An aspartate flanked by asparagine and threonine marks this site on CbtA, the cytoskeleton-binding toxin of Escherichia coli. The binder is an antibody Fv, numbered sequentially along each chain rather than by an antibody scheme. None of these antibodies has been made or assayed, so structures and binding effects alike are computed.

Target sequence: MKTLPVLPGQAASSRPSPVEIWQILLSRLLDQHYGLTLNDTPFADERVIEQHIEAGISLCDAVNFLVEKYALVRTDQPGFSACTRSQLINSIDILRARRATGLMTRDNYRTVNNITLGKYPEAK

Starting Fv: VH: QVQLVQSGAEVKKPGASVKVSCKASGYTFTRYFMNWMRQAPGQGLEWMGWISVNGRKPTYADKFQGRVTFTLDTSISTAYMELSRLRSDDTAVYYCARGKGRIYPDLLHYWGQGTLVTVSS VL: DVVMTQSPLSLPVTLGQPASISCRSSQSIPYTGYILNLHWYLQKPGQSPQLLIYLASLRASGVPDRFSGSGSGTDFTLKISRVEAEDVGVYYCMQDDQLPLTFGQGTKLEIK

A model of the two together, with the target as the first chain:
Amino acid sequence: MKTLPVLPGQAASSRPSPVEIWQILLSRLLDQHYGLTLNDTPFADERVIEQHIEAGISLCDAVNFLVEKYALVRTDQPGFSACTRSQLINSIDILRARRATGLMTRDNYRTVNNITLGKYPEAK
Amino acid sequence: QVQLVQSGAEVKKPGASVKVSCKASGYTFTRYFMNWMRQAPGQGLEWMGWISVNGRKPTYADKFQGRVTFTLDTSISTAYMELSRLRSDDTAVYYCARGKGRIYPDLLHYWGQGTLVTVSS
Amino acid sequence: DVVMTQSPLSLPVTLGQPASISCRSSQSIPYTGYILNLHWYLQKPGQSPQLLIYLASLRASGVPDRFSGSGSGTDFTLKISRVEAEDVGVYYCMQDDQLPLTFGQGTKLEIK
Repeated sequence: MKTLPVLPGQAASSRPSPVEIWQILLSRLLDQHYGLTLNDTPFADERVIEQHIEAGISLCDAVNFLVEKYALVRTDQPGFSACTRSQLINSIDILRARRATGLMTRDNYRTVNNITLGKYPEAK
Repeated sequence: QVQLVQSGAEVKKPGASVKVSCKASGYTFTRYFMNWMRQAPGQGLEWMGWISVNGRKPTYADKFQGRVTFTLDTSISTAYMELSRLRSDDTAVYYCARGKGRIYPDLLHYWGQGTLVTVSS
Repeated sequence: DVVMTQSPLSLPVTLGQPASISCRSSQSIPYTGYILNLHWYLQKPGQSPQLLIYLASLRASGVPDRFSGSGSGTDFTLKISRVEAEDVGVYYCMQDDQLPLTFGQGTKLEIK
């Protein structure tokens, strides 16, 4: 069973790039919680994603910036208590998205964790 | 192809109202915000506000609050800007513009051709 | 409101020479958040404005690489490495970090 997306081009390892990890997780989070696609947001342009990664911005903060600026409302109603007032995502939402997309394996756990927390250039 | 086609030039007297239309094609009209800007002759661009697909709460720049109204007719994919109690300094080219994404309305990517409104006595 | 101040307001340039346009905001961009919501538009004679550079430094689709943008905080710059005849028009910076959206006064670029 595949736990990682298959991406064209570099087949030397099955490890997706930091931008690809952001695309996978952003797509999951936006769809799951807000009913949106990447193309509805500035993150449709992978150069915007690159800028956020380079700036050390966490994935959670990137999504929550959109939620606050555009007053997004969660559509999934969930995991927050009844009558919750927050439309923001949290670290649990990030972990669930990683599980759902195969980004919680022994081979990728630490790298994906660092990328989502804005710590990625450490591998440099 | 995204296109925004505006109504033709208008000449108005002070105190009158004008309603400019912006007909959209090439996309799902009801999924995007519409922005309105104006440009006085020889001057720069000025943002007047935007209206969301829902149309319930357009946002107006404070300068125009109370004089401008944005509306939508979704059956013909058309946005409208009405400016009332016109003054000579309202003479300008009026533009509609759409953002690139559904929730990124303030990146002005697609522009209409402009509508000249002249206010003179 | 965030005031955007451009300089110069008039920019005559010899074909093939570089050009530089400055844009200064009255408040830091971003004021809050993480995205440099500063954009550049070109309005060619008789046309509607068109997006040239977005998020301070990213070229819009189809924009030649002789155009580049840079800056942060309150100071932003658009550069053209070699001016061509098609570059004639009025250049505007615009911020969408805070409402209302605000534009600079414009810089009219002319050949000669």

In the starting model, the first incumbent, that aspartate (target Asp40) forms a salt bridge with heavy Arg102 of CDR-H3. Heavy Ile103 sits against target Leu36, Thr41, Tyr70 and Leu72, and heavy Tyr104 against Pro42 and Tyr70. The light chain reaches target Asp45, Arg47, Gln51, Ile57 and Phe65.

If light p.Thr32Asn/p.Ile35Val is engineered into this binder, the target is predicted to find it an essentially unchanged partner. Both CDR-L1 residues go from grazing the target to packing against it, light Asn32 at target Phe65 and light Val35 at target His52. Heavy Ile103 leaves target Tyr70, which may offset those gains.

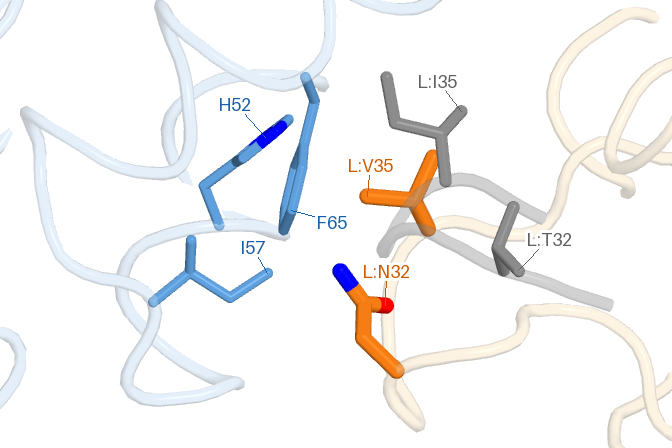
Light p.Thr32Asn/p.Ile35Val, with old side chains gray, new ones orange, and target His52, Ile57 and Phe65 blue. Here and below, any dashes link polar atoms that lie close in one sampled model; a bond that most other predictions lack is treated as absent in the text.

Versus the incumbent, heavy p.Tyr104Trp/light p.Thr32Asn probably binds worse in the model. The larger indole keeps tyrosine's contact with target Pro42 but gives up Tyr70, as does heavy Ile103. Light residue 32 only brushes target Phe65 either way. The starting design stays.

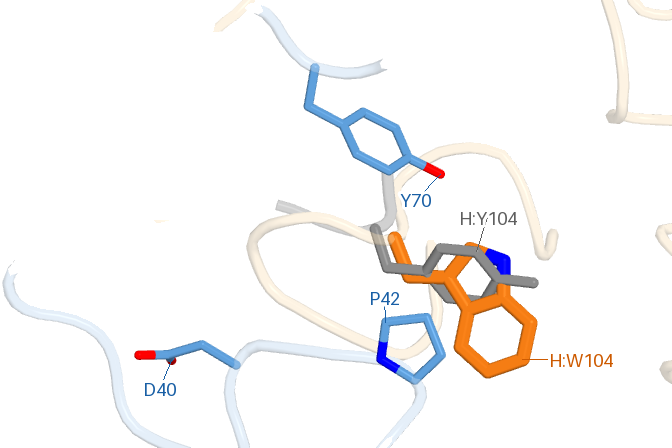
Heavy p.Tyr104Trp with target Asp40, Pro42 and Tyr70.

With heavy p.Gly101Ala/light p.Thr32Asn in place, the binder is predicted to outbind the incumbent by a wide margin. Heavy Gly101 only skims target Asn39 and Asp40, whereas alanine rests against Asp40 and Thr41. Its methyl may fill a small gap and steady CDR-H3. Light Asn32 loses threonine's faint touch on target Phe65, but neither mutation is tested alone. Both enter the new incumbent.

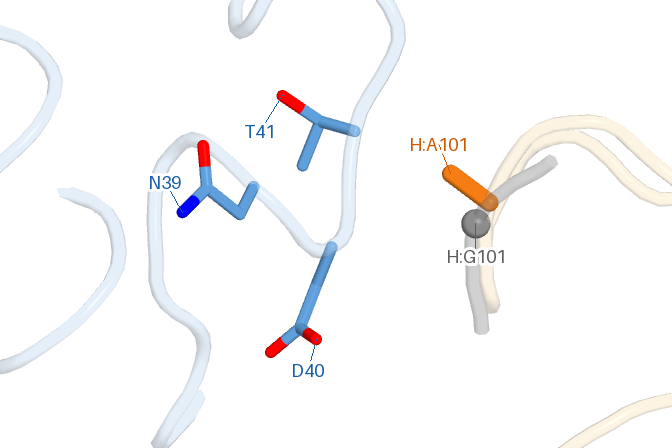
Heavy p.Gly101Ala with target Asn39, Asp40 and Thr41.

Relative to the incumbent, heavy p.Tyr104Leu/light p.Leu55Met makes the Fv a poorer predicted binder. Heavy Leu104 still meets target Pro42. In CDR-L2, light Met55 keeps target Val48 and adds Pro42, but its backbone hydrogen bond to Gln51 disappears. The cost could lie in that bond or in losing an aromatic face, which generally stacks well on proline.

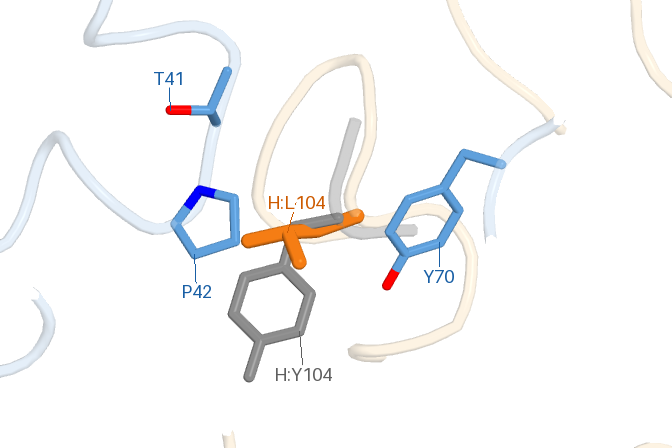
Heavy p.Tyr104Leu with target Thr41, Pro42 and Tyr70.

If heavy p.Ala101Pro/light p.Ile35Val is introduced, the model suggests the target will probably find a looser partner. Proline adds target Pro42 to alanine's contacts, yet nearby heavy Ile103 comes off target Asp40, Tyr70 and Leu72, perhaps because the rigid ring reshapes the loop. The shorter light Val35 holds target His52 but no longer reaches Gln51 or Ile57.

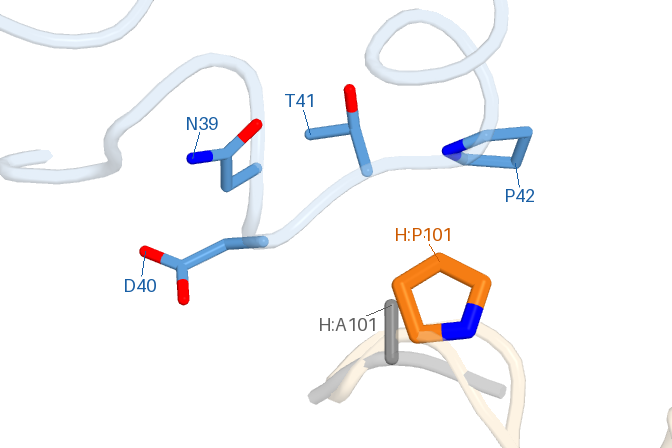
Heavy p.Ala101Pro with target Asn39, Asp40, Thr41 and Pro42.

Versus the incumbent, heavy p.Tyr104Ile/p.Asp106Trp is computed to bind far worse. Heavy Asp106 supplies a salt bridge to target Lys69 and a hydrogen bond to Tyr70. Tryptophan forfeits both and lies on target Pro42, while heavy residue 104 moves from Pro42 to Tyr70. Heavy Ile103 also loses its backbone bond to target Asp40, suggesting that the loop is unseated.

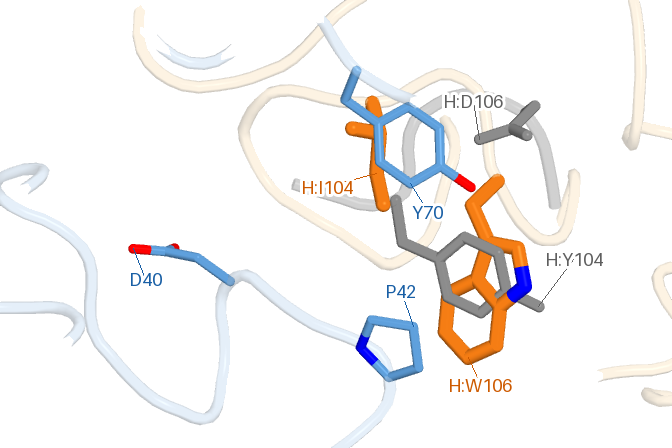
Heavy p.Tyr104Ile/p.Asp106Trp with target Asp40, Pro42 and Tyr70, the old binder superimposed on the new pose.

With heavy p.Tyr104Trp/light p.Gly33Lys in place, the modelled binder appears to outbind the incumbent slightly. Tryptophan lies on target Pro42 as tyrosine does, and light residue 33 has no lasting contact before or after. Heavy Arg102 gains a backbone hydrogen bond with target Asp40. Unlike in the starting design, heavy Tyr104 has no packing against target Tyr70 to lose, which may be why tryptophan is now tolerated. This mutant becomes the incumbent.

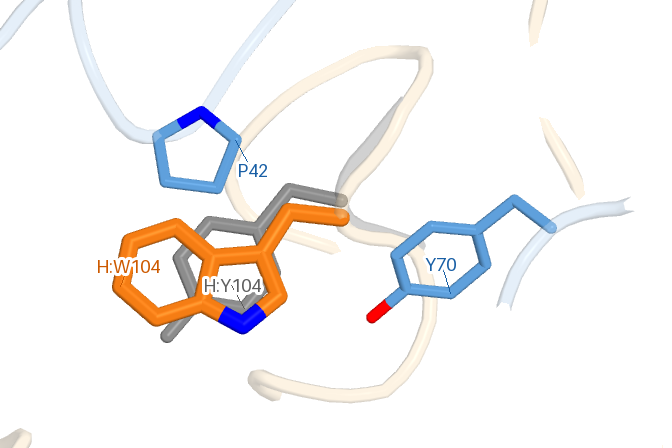
Heavy p.Tyr104Trp with target Pro42 and Tyr70.

Relative to the incumbent, heavy p.Ile103Val/light p.Tyr31Phe gives a roughly equivalent predicted binder. Valine, also branched and nonpolar, preserves isoleucine's contacts and adds target Leu66. Lacking the hydroxyl, light Phe31 loses the hydrogen bond and packing with target His52, but keeps Phe65 and picks up Lys69. Neither mutation is retained.

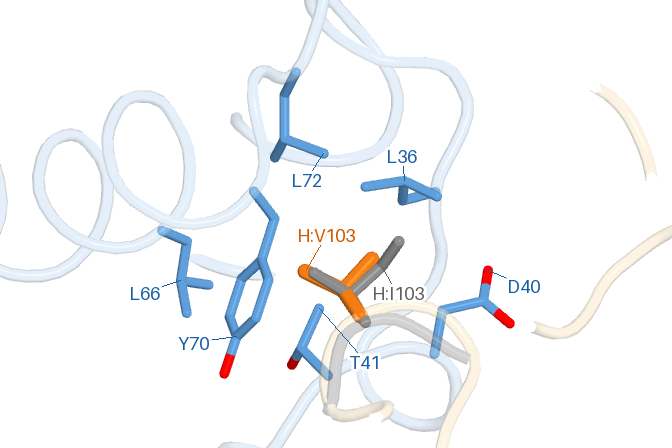
Heavy p.Ile103Val with target Leu36, Asp40, Thr41, Leu66, Tyr70 and Leu72.

If light p.Tyr31Phe/p.Asn32Gly is built in, the target is expected to find a slightly looser partner. Light Phe31 leaves target His52 and Phe65 for Ile57, while light Gly32 gives up Ile57 and hardly reaches Phe65. Light Tyr34 shifts from target Ala55 onto Ile57, Asp61 and Phe65. This rearrangement of CDR-L1 apparently falls just short of replacing what is lost.

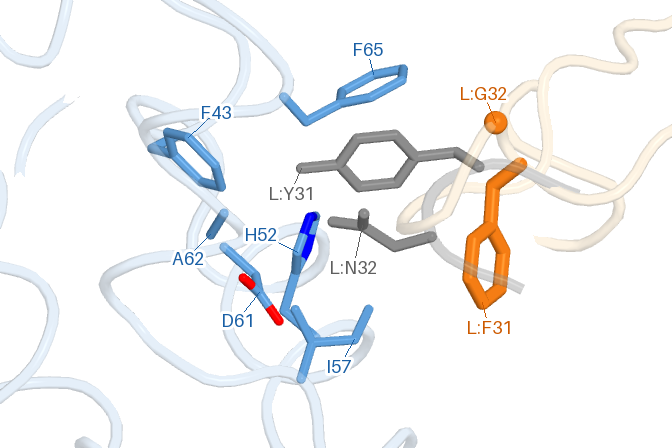
Light p.Tyr31Phe/p.Asn32Gly with target residues including His52, Ile57, Asp61 and Phe65.

Versus the incumbent, heavy p.Trp104Ser/light p.Asn32Gly is predicted to bind worse. Serine still touches target Pro42, though it offers much less surface than an indole, and light Gly32 retains only a glancing contact with target Ile57. As with leucine, losing the aromatic ring at heavy 104 is a plausible cause, but the paired mutation leaves it unproven.

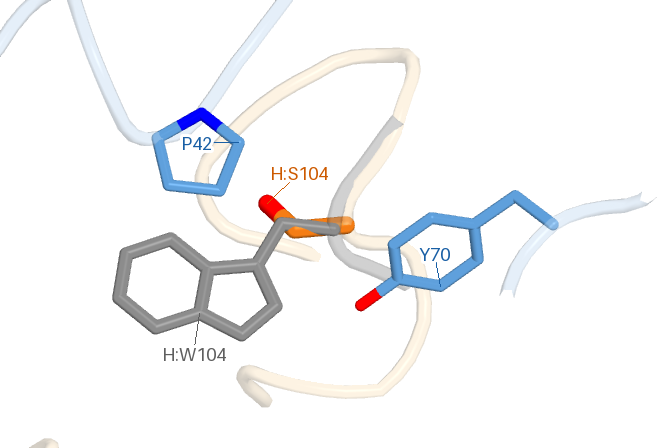
Heavy p.Trp104Ser with target Pro42 and Tyr70.

With heavy p.Ile103Val/light p.Asn37Tyr in place, the modelled binder appears roughly to match the incumbent. Valine again keeps isoleucine's partners and adds target Leu66. Light Tyr37 reaches target Phe65 and Lys69, where asparagine makes no stable contact. Salt bridges from heavy Asp106 to target Lys69 and heavy Arg31 to target Asp40 are lost, possibly cancelling the new packing. The incumbent stands.

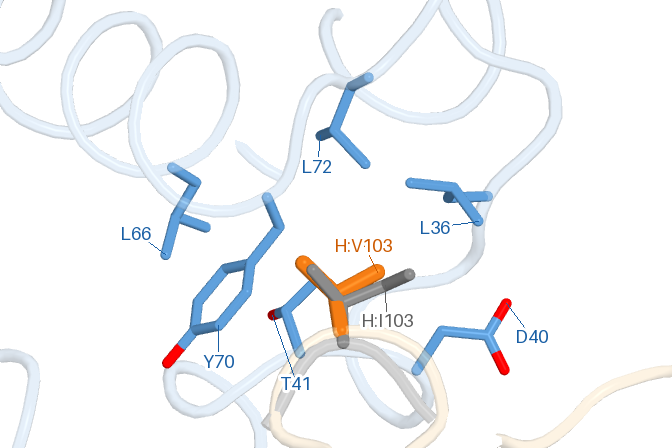
Heavy p.Ile103Val among target Leu36, Asp40, Thr41, Leu66, Tyr70 and Leu72.

Relative to the incumbent, heavy p.Ile103Asn/light p.Leu55Gln makes the Fv a far poorer binder by prediction. Heavy Asn103 keeps the backbone pairing with target Asp40 and adds a hydrogen bond there, but sheds all of isoleucine's packing, including Leu36, Tyr70 and Leu72. Light Gln55 likewise keeps its backbone bond to target Gln51 and loses Val48. Amides are costly to strip of water and seem ill suited to these nonpolar patches, although the two effects cannot be separated.

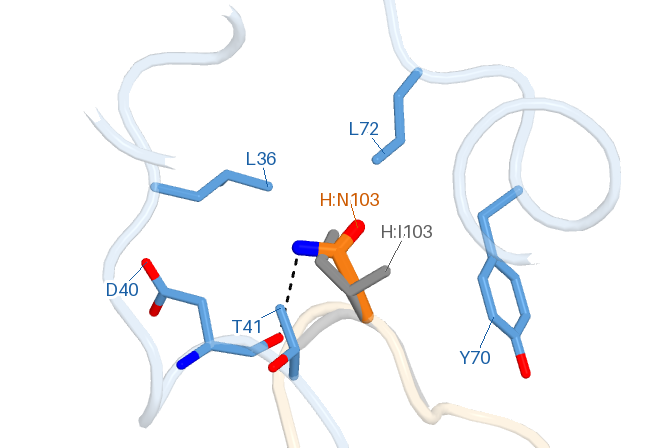
Heavy p.Ile103Asn with target Leu36, Asp40, Thr41, Tyr70 and Leu72.

If light p.Asn32Gly/p.Asp96Asn is engineered in, the target is predicted to find a tighter partner. In CDR-L3, light Asn96 drops a negative charge while keeping the backbone hydrogen bond to target Lys69. Light Gly32 merely grazes target Ile57, where asparagine packs. These contacts do not explain the gain, and the same glycine appears in mutants that fare worse. The pair is carried forward together.

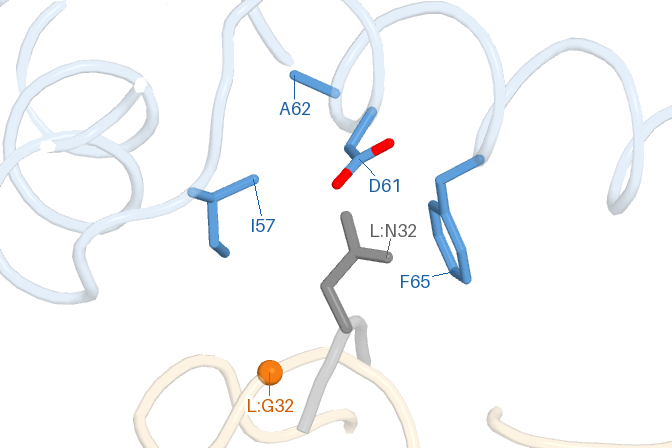
Light p.Asn32Gly with target Ile57, Asp61, Ala62 and Phe65.

Versus the incumbent, heavy p.Ile103Val/light p.Leu101Pro is computed to bind about equally well. Valine reproduces isoleucine's packing and its backbone bond to target Asp40, while light residue 101 has no persistent target contact as leucine or proline. The incumbent is kept.

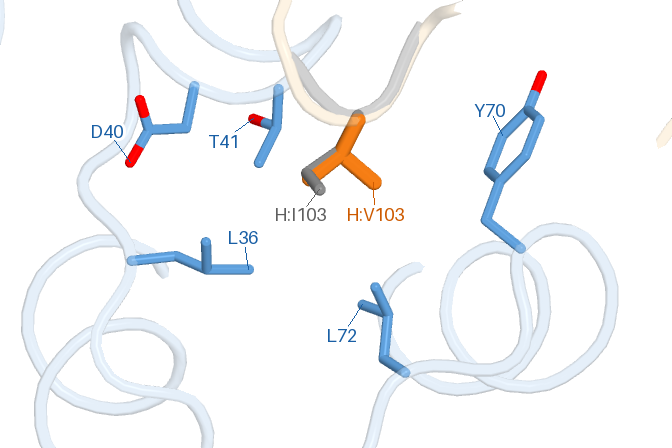
Heavy p.Ile103Val with target Leu36, Asp40, Thr41, Tyr70 and Leu72.

The best design overall differs from the start by heavy p.Gly101Ala/p.Tyr104Trp and light p.Thr32Gly/p.Gly33Lys/p.Asp96Asn. It is predicted to bind far better than the starting Fv, with a confidently modelled interface.

Final Fv: VH: QVQLVQSGAEVKKPGASVKVSCKASGYTFTRYFMNWMRQAPGQGLEWMGWISVNGRKPTYADKFQGRVTFTLDTSISTAYMELSRLRSDDTAVYYCARGKARIWPDLLHYWGQGTLVTVSS VL: DVVMTQSPLSLPVTLGQPASISCRSSQSIPYGKYILNLHWYLQKPGQSPQLLIYLASLRASGVPDRFSGSGSGTDFTLKISRVEAEDVGVYYCMQNDQLPLTFGQGTKLEIK

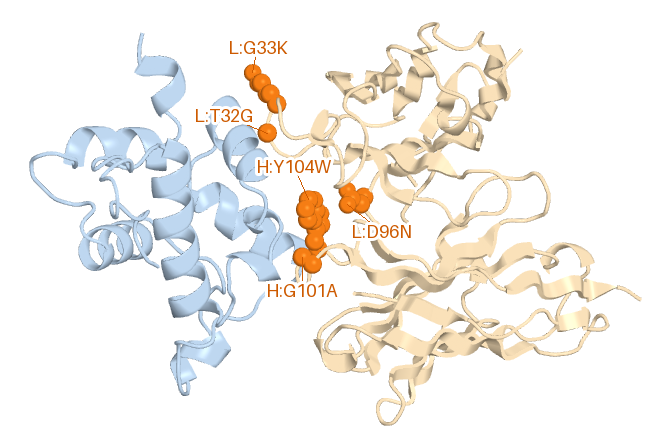
The final complex, target pale blue and binder pale orange, with side chains that differ from the start as orange spheres.

The predictions favor an interface centred on CDR-H3, though with every mutation tried in a pair, single-position preferences remain inferences. They point to alanine at heavy 101 against target Thr41, and isoleucine or valine at heavy 103 among target Leu36, Tyr70 and Leu72. Heavy 104 suits an aromatic ring over target Pro42. Salt bridges flank this core, from heavy Arg102 to target Asp40 and heavy Asp106 to target Lys69.

On the light chain, the favored design keeps Tyr31 and Ile35 against target His52, Leu55 against target Val48, and backbone hydrogen bonds to target Arg47, Gln51 and Lys69. The models argue against proline at heavy 101, nonaromatic residues at heavy 104, bulk in place of heavy Asp106, and polar replacements at heavy 103 and light 55. Extra packing around target Phe65 brings no evident predicted benefit when established contacts are lost along with it.